Nanobody mutations against a WYL domain-containing protein

The target is a WYL domain-containing protein from Methylobacteriaceae: MGFRRFHPGDGPSSRSRRAPAPASDGGVRSVWRTLPLEGRFEVVYEDARGAWTTRTLDARELRLGPGRTLLGGIDRAHGLYRGLRADRIRRLTEPASGTRIETGILDWLLVHAEAQRKARSARIPRRAA

The starting nanobody, numbered like the target straight along the chain: QVQLQESGGGLVQAGGSLRLSCAASGRLPRGYSIGWFRQAPGKEREFVAAVQRLFGIPYNADSVKGRFTISRDNAKNTVSLQMNSLKPEDTAVYYCAAARIIATTVGQYDYWGQGTQVTVSS

Backbone model:
């Protein structure tokens, strides 16, 4: 299961780390941002125990947070939403294009999301919608 | 080969402002983030702020929130740290650094600049 605890606004009140101190939540504000990213990907994923599995994910988003980026989407085998840690993806294949990436996967995902955003913005608006 | 160079440091009175810049050269992958760290005498290097370069997504340490603003200029391939309402406690050498993700720990950053001194007098 992907990491889902840290959302923007998850800190109901500031609190210091054990320094029982007062209302401080810590040294960095946890701000998660969601970027649209769509596509069907075959993903070779290494779990925390080092086991490699292959999953087909219908991606919907990248979630960017401190120390972690998650590739989020529907796991085709089970129909369940998953957030996969991008740093645990060992191979990413996009069957529709034949693209196969084994290094720089996080960078590729970010660039791919940017390209999709630009493509959406570059479409001729309906009558200048 | 990736090179990072800081500029804009100096001496300023408490309550004043400074703008630091980080110029990135070489082949830094487009998805990399740029962060700022600082190191006061006798202390460990600590996270200040970072920005995701492709989307402009910023993160700030709680200690500087509301006072420091990180931003990027993709045309000039630079990242800036606007530091307002400076306090003597902000005195440090400021380093820019680059990492694959936005991160708050030194070990997650692959490339580092040489640092620029910021001194805030009382």
């Amino acid at each position: 299961m992907g990491f889902r605890r840290f959302h923007p606004g998850d800190g109901p009140s500031s609190r210091s780390r054990r320094a029982p101190a007062p209302a401080s939540d810590g040294g960095v504000r946890s701000v998660w941002r969601t970027l649209p990213l769509e596509g069907r990907f075959e993903v070779v994923y290494e779990d925390a125990r080092g086991a490699w599995t292959t999953r087909t994910l219908d991606a919907r988003e990248l979630r960017l947070g401190p120390g972690r980026t998650l590739l989020g989407g529907i796991d085709r085998a089970h129909g369940l939403y998953r957030g996969l840690r991008a740093d645990r993806i060992r191979r990413l294949t996009e069957p529709a294009s034949g693209t196969r990436i084994e290094t720089g996967i996080l960078d590729w995902l970010l660039v791919h999301a940017e390209a999709q955003r630009k493509a959406r913005s570059a479409r001729i608006p309906r009558r200048a919608a | 080969q990736v090179q990072l160079q800081e500029s804009g440091g100096g001496l300023v009175q408490a309550g004043g402002s400074l703008r630091l810049s980080c110029a990135a050269s070489g082949r830094l992958p487009r998805g990399y983030s740029i962060g700022w760290f600082r190191q006061a005498p006798g202390k460990e290097r600590e996270f200040v702020a970072a920005v995701q370069r492709l989307f402009g997504i910023p993160y700030n340490a709680d200690s500087v929130k509301g006072r420091f603003t990180i931003s990027r200029d993709n045309a000039k391939n630079t990242v800036s740290l606007q530091m307002n309402s400076l306090k003597p406690e902000d005195t440090a050498v400021y380093y820019c650094a680059a990492a694959r993700i936005i991160a708050t720990t030194v070990g997650q950053y692959d490339y580092w600049g040489q640092g620029t001194q910021v001194t805030v007098s009382s």

Every structure and every binding outcome below is computed, not measured, and any of them may be mistaken.

1. Could you describe how the G31L/R100K variant fares against the target compared with the working design, which is for now the starting nanobody?
Prediction: It fares far worse. G31 is in CDR1, where its backbone hydrogen-bonds to target D107. R100, in CDR3, makes only slight contact with target L106. The model cannot place the variant with confidence, so its new contacts can't be read. Leucine brings bulk where glycine had none, which may disturb the fit, but the round doesn't separate the two mutations. The working design is unchanged.

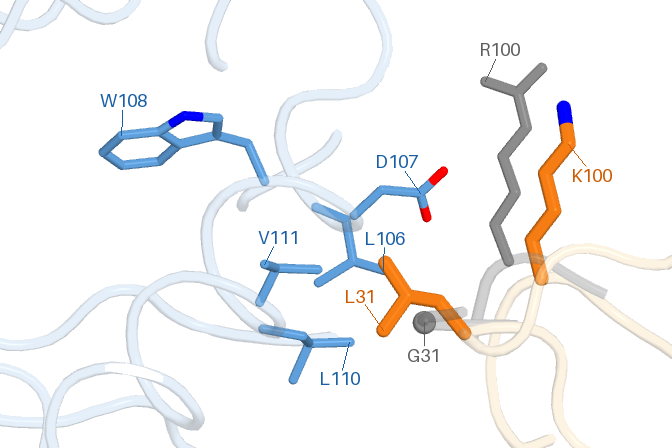
Close-up of G31L/R100K, with the old side chains in gray, the new ones in orange and target residues L106, D107, W108, L110 and V111 in blue. The close-ups each come from a single predicted structure, whose polar contacts are dashed; the text counts only contacts that most of the models share.

2. Does the P29K/G31N variant bind the target more tightly than the working design does?
Prediction: No, far less tightly. Both residues are in CDR1 and both meet target D107: P29 through its side chain, G31 through a backbone hydrogen bond. A lysine near an acidic residue looks sensible on charge alone, yet no trustworthy pose emerges. Presumably the new side chains cost more than any added attraction returns, though which one matters more is unknown. Neither is kept.

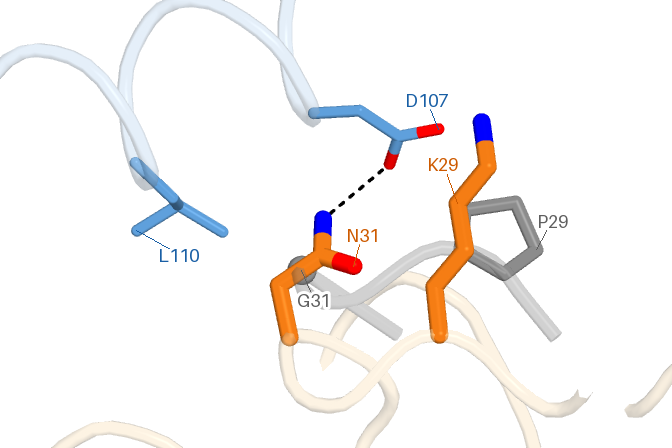
Close-up of P29K/G31N, with target residues D107 and L110 drawn.

3. Is Y59W/I102F favourable or unfavourable for binding?
Prediction: Favourable, by a plain margin. In CDR2, the Y59 side chain hydrogen-bonds to the backbone of target V31 and L64 and rests against V31, G65 and P66. W59 keeps the bond to V31, gives up the one to L64, and lies against target R33 and L64. In CDR3, residue 102 keeps its backbone-to-backbone hydrogen bond with target G67. Larger aromatic surfaces probably suit this partly greasy patch, though the gain belongs to the pair. Both mutations join the working design.

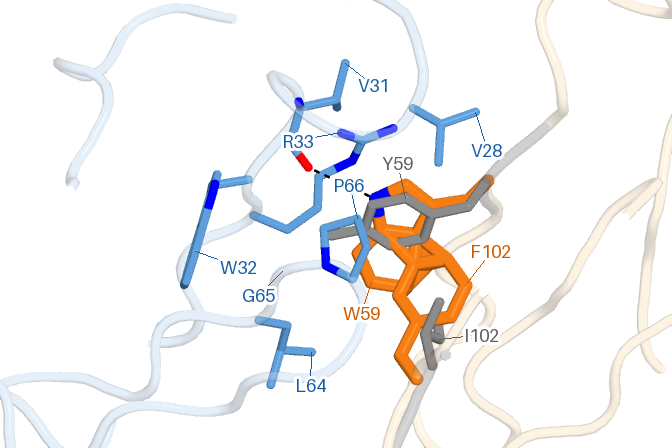
Close-up of Y59W/I102F, with target residues V28, V31, W32, R33, L64, G65 and P66 drawn.

4. What would you expect if P29L/W59Y/A99P were applied to the working design and then tested against the target?
Prediction: Expect much weaker binding. P29 (CDR1) leans on target D107, W59 (CDR2) bonds to the backbone of V31 and covers R33 and L64, and A99 (CDR3) has no steady contact with the target. The variant gets no reliable pose. Proline restricts the backbone, so A99P may reshape CDR3, but W59Y also removes aromatic surface and the round can't apportion the loss. All three are dropped.

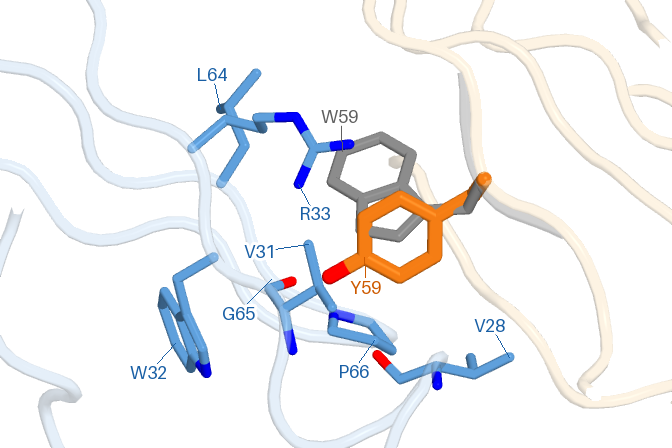
Close-up of W59Y, the variant laid onto the earlier design's pose, with target residues V28, V31, W32, R33, L64, G65 and P66 drawn.

5. Assume G31M/F55Y is introduced. Is binding to the target predicted to drop?
Prediction: Yes, and by a large amount. G31 again offers its backbone to target D107 from CDR1. F55, in CDR2, sits against target L35, A113, E114 and R117. The model can't settle on a pose for the variant. Tyrosine adds a polar hydroxyl to a ring that rests partly on greasy residues, and methionine adds bulk at 31; either could plausibly hurt. The working design stays as it was.

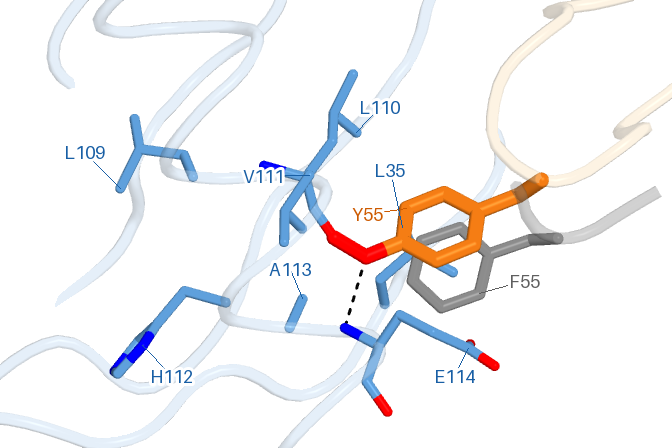
Close-up of F55Y, with target residues L35, L109, L110, V111, H112, A113 and E114 drawn.

6. Is G31I/I101K expected to be affinity-enhancing or affinity-reducing?
Prediction: Expected to be strongly reducing. I101, in CDR3, nestles against target G67 and L106, while G31 holds target D107 through its backbone. With both replaced, no dependable pose is found. Lysine puts a charge where a greasy side chain met a leucine, a likely mismatch, but the bulky isoleucine at 31 may share the blame. Neither mutation is carried forward.

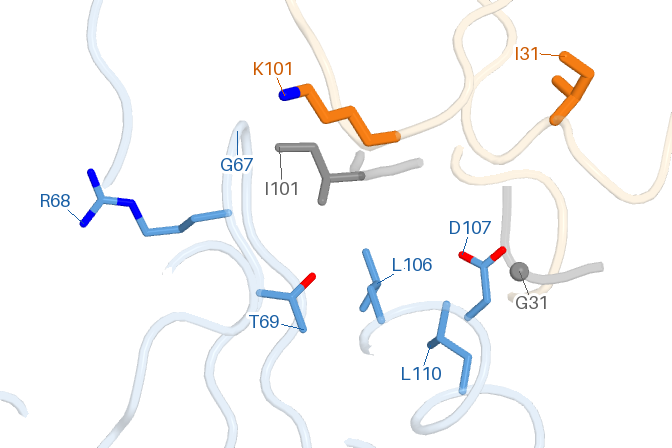
Close-up of G31I/I101K, with target residues G67, R68, T69, L106, D107 and L110 drawn.

7. How does the G31F/I101L/Q108E variant fare against the target compared with the working design?
Prediction: It fares far worse. G31 and I101 have the contacts already described, with target D107 and with target G67 and L106. Q108, also in CDR3, only grazes target G67. I101L is a mild change, greasy for greasy, whereas G31F puts a large ring in place of a hydrogen. That makes position 31 a reasonable suspect, but with no confident pose it remains a guess. The working design stands.

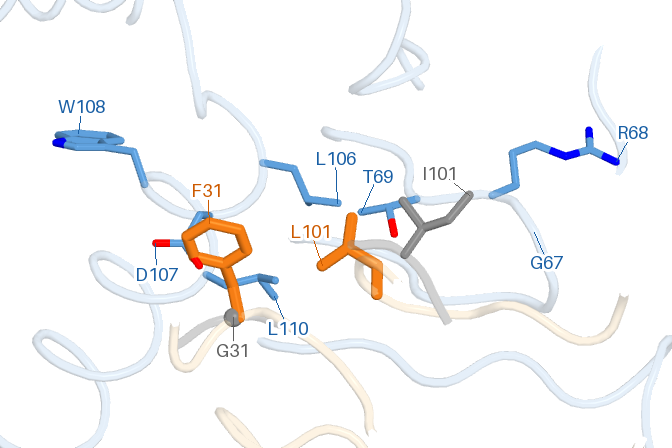
Close-up of G31F/I101L, the variant laid onto the earlier design's pose, with target residues G67, R68, T69, L106, D107, W108 and L110 drawn.

8. Does the S33T/R100K variant bind the target more tightly than the working design does?
Prediction: Yes, more tightly, by a plain margin. S33, in CDR1, has no steady contact with the target, and nor does T33. In CDR3, K100 brushes target L106 just as lightly as R100 did. Both swaps are conservative: threonine keeps the hydroxyl and lysine keeps the positive charge. The listed contacts don't explain the gain. Both mutations enter the working design.

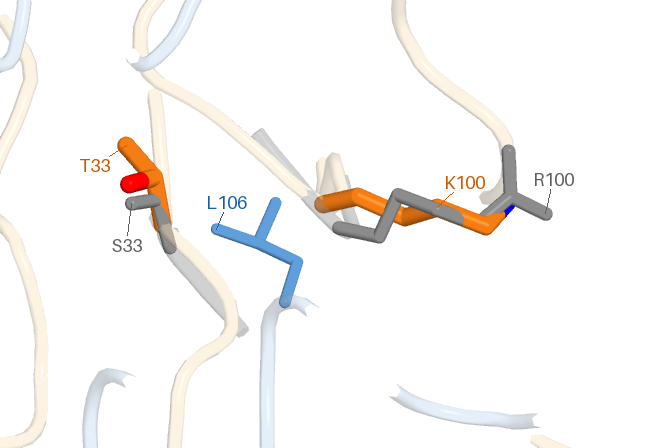
Close-up of S33T/R100K, with target residue L106 drawn.

9. Is G31L/F102M favourable or unfavourable for binding?
Prediction: Unfavourable, strongly so. F102, in CDR3, now covers target V31, G65 and P66 as well as sharing its backbone hydrogen bond with G67. G31 still bonds to target D107 through its backbone. The variant has no pose the model trusts. Methionine is greasy but lacks the flat aromatic ring, which may matter here; leucine at 31 is the other candidate. Neither is adopted.

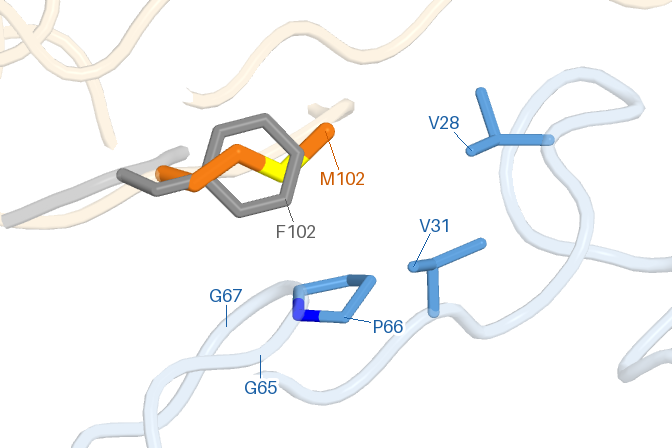
Close-up of F102M, with target residues V28, V31, G65, P66 and G67 drawn.

10. What would you expect if G31L/R53W/A103G were applied to the working design and then tested against the target?
Prediction: Expect stronger binding, by a plain margin. The backbone hydrogen bond from position 31 to target D107 disappears, and the L31 side chain rests on D107 instead. K100 now forms a salt bridge with D107, a natural match of opposite charges. In exchange, P29 leaves D107, and R30 loses its salt bridge with target E114 along with its uneasy closeness to K118. W53 (CDR2) has no steady contact, and G103 (CDR3) only skims target P66 and G67. The new salt bridge may help, but no single mutation can be credited. All three are carried forward.

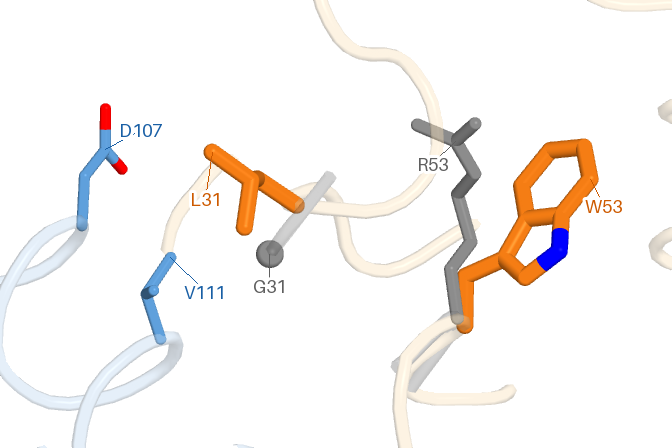
Close-up of G31L/R53W, the old binder laid onto the new pose, with target residues D107 and V111 drawn.

11. Assume L54W/W59D is introduced. Is binding to the target predicted to drop?
Prediction: Yes, by a large amount. Both residues are in CDR2. L54 sits on target L110 and E114; W59 bonds to the backbone of V31 and covers V31, R33 and L64. No pose can be relied on for the variant. Aspartate is small and charged, a poor stand-in for a broad aromatic ring beside valine and leucine, though L54W may also contribute. The working design keeps L54 and W59.

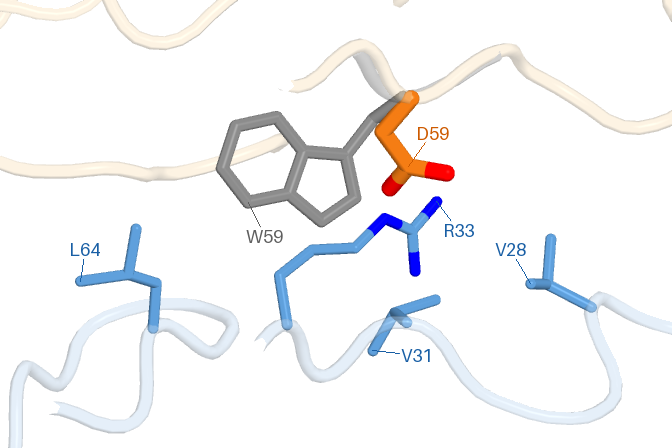
Close-up of W59D, the variant laid onto the earlier design's pose, with target residues V28, V31, R33 and L64 drawn.

12. Is P58I/Q108D expected to be affinity-enhancing or affinity-reducing?
Prediction: Expected to be neither; binding stays about level. P58, in CDR2, hydrogen-bonds to target R33 through its backbone, and I58 does the same. In CDR3, Q108 lightly touches target P66 and G67, and D108 touches only G67. A contact made by the backbone can outlast a change of side chain, which probably explains the small effect. The mutations are not taken up.

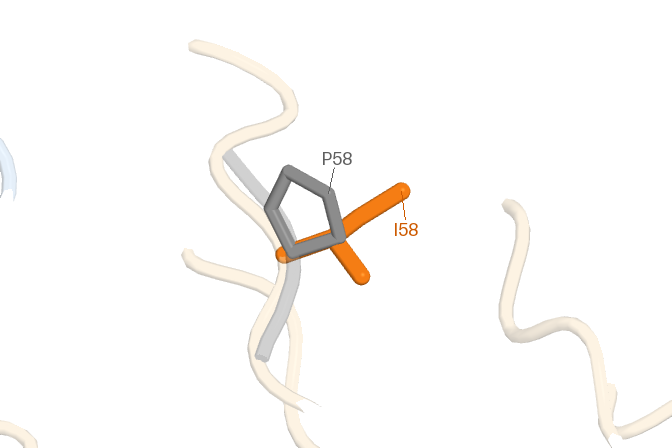
Close-up of P58I, with no target residue close enough to be drawn.

13. How does the K100L/F102M/D110A variant fare against the target compared with the working design?
Prediction: It fares far worse. All three positions are in CDR3. K100 holds target D107 in a salt bridge, F102 covers G65 and P66 and shares a backbone hydrogen bond with G67, and D110 has no steady contact. The variant can't be placed confidently. Leucine has no charge to offer D107, so losing the salt bridge is a likely part of the damage, with F102M perhaps another. The working design is retained.

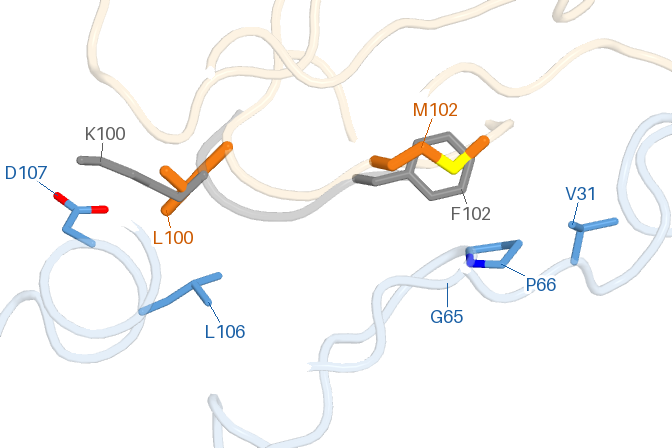
Close-up of K100L/F102M, with target residues V31, G65, P66, L106 and D107 drawn.

14. Does the L31W/F102I/T105I variant bind the target more tightly than the working design does?
Prediction: No, far less tightly. L31 (CDR1) rests on target D107, F102 (CDR3) covers G65 and P66, and T105 (CDR3) has no steady contact. The model offers no firm pose. F102I gives up the aromatic ring, while L31W enlarges a side chain that already fits; both are plausible causes, and the round can't choose between them. None is kept.

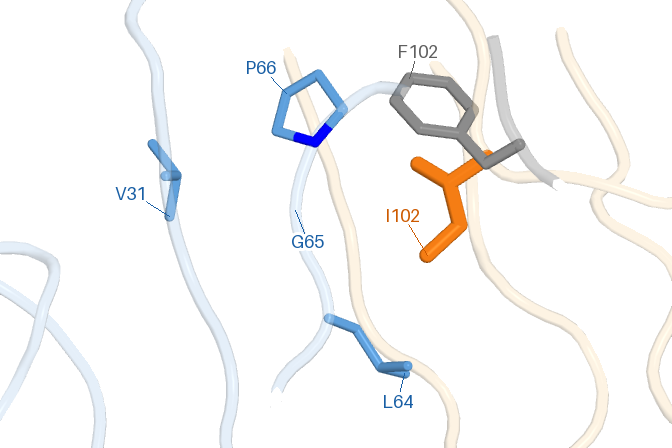
Close-up of F102I, with target residues V31, L64, G65 and P66 drawn.

15. Is L31F/Q52R/P58A favourable or unfavourable for binding?
Prediction: Unfavourable, by a wide margin. L31 rests on target D107. In CDR2, Q52 barely reaches target L64 and L110, and P58 supplies its backbone hydrogen bond to R33. The variant's pose is too uncertain to read. Q52R brings a charge close to two leucines, which may be unwelcome, but any of the three could be responsible. The working design does not change.

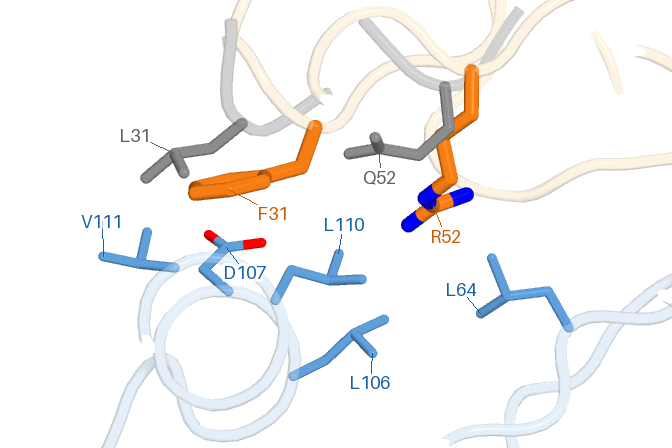
Close-up of L31F/Q52R, with target residues L64, L106, D107, L110 and V111 drawn.

16. What would you expect if L54A/I101L were applied to the working design and then tested against the target?
Prediction: Expect much weaker binding. Here the contacts can be read. L54 sits on target L110 and E114, but A54 only grazes E114 and R117. L101 keeps I101's contacts with target G67 and L106 and loses the one with R68. R30 regains a salt bridge with E114, and L31 reaches L110, yet neither appears to compensate. Alanine's small side chain probably leaves greasy surface uncovered. Both mutations are rejected.

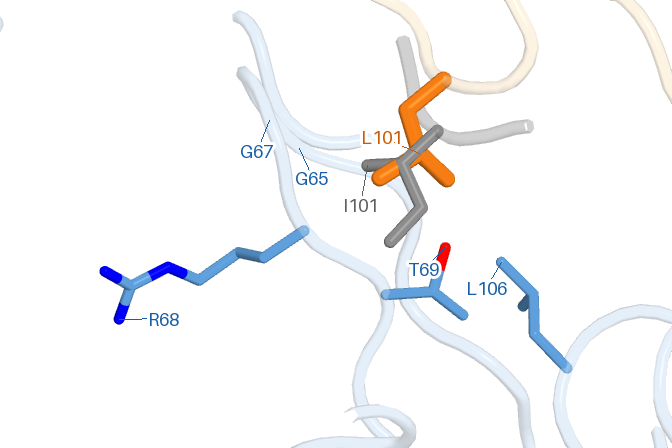
Close-up of I101L, with target residues G65, G67, R68, T69 and L106 drawn.

17. Assume W59D/F102M is introduced. Is binding to the target predicted to drop?
Prediction: Yes, by a large amount. W59 bonds to the backbone of target V31 and covers V31, R33 and L64; F102 covers G65 and P66 next door. Both aromatic rings go at once, and no pose earns confidence. Replacing one ring with a charge and the other with a flexible chain likely strips this patch of its cover, though the shares are unknown. The working design stands.

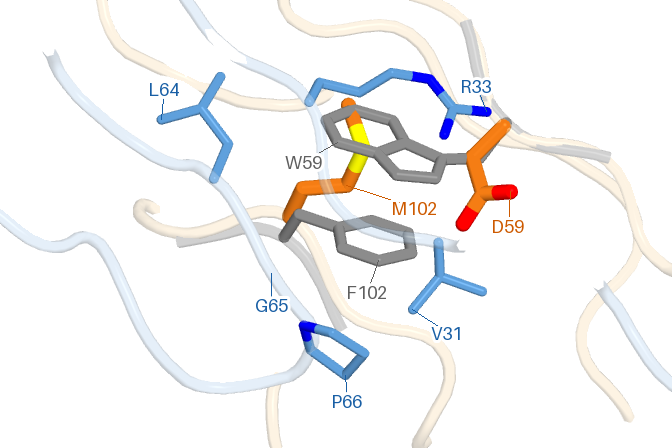
Close-up of W59D/F102M, the variant laid onto the earlier design's pose, with target residues V31, R33, L64, G65 and P66 drawn.

The best design overall is the one reached in round 10. It carries G31L, S33T, R53W, Y59W, R100K, I102F and A103G, and is predicted to bind far better than the starting nanobody: QVQLQESGGGLVQAGGSLRLSCAASGRLPRLYTIGWFRQAPGKEREFVAAVQWLFGIPWNADSVKGRFTISRDNAKNTVSLQMNSLKPEDTAVYYCAAAKIFGTTVGQYDYWGQGTQVTVSS

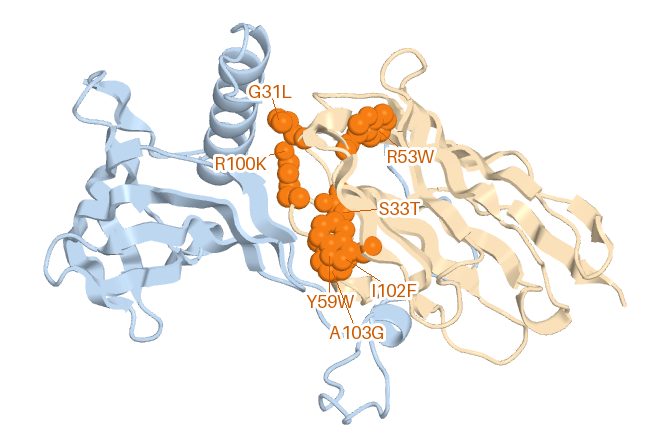
The whole final complex, with the target in pale blue, the binder in pale orange and the side chains that differ from the start as orange spheres.

What does this target want from a binder? The predictions favor greasy and aromatic side chains from CDR2 and CDR3, with one well-placed positive charge.

In CDR2, L54 covers target L110 and E114, and both replacements tried, tryptophan and alanine, come with large predicted losses. F55 fills the area around target L35, A113, E114 and R117, and I57 rests on R33 and L35; keeping both is the cautious choice, since F55 is tested only once, in company, and I57 never. Position 59 wants a large aromatic able to hydrogen-bond to the backbone of V31. Tryptophan is the favored choice, and aspartate sits in two failing variants. At P58 the backbone does the work: isoleucine appears tolerated, while alanine is tried only within a failing trio.

In CDR3, I101 suits the greasy contact with target L106, and lysine there is best avoided. Even leucine appears only in losing combinations. F102 covers G65 and P66, and methionine or isoleucine in its place always accompanies a large predicted loss, though never alone. K100 matches the negative charge of target D107, so an uncharged side chain there is a poor bet.

Position 31 calls for the most care. Leucine fails in two combinations and succeeds in a third, so its value seems to depend on its surroundings. Asparagine, methionine, isoleucine, phenylalanine and tryptophan appear only in failing variants. Because most mutations here arrive in groups, these preferences are best treated as starting points and tested one change at a time.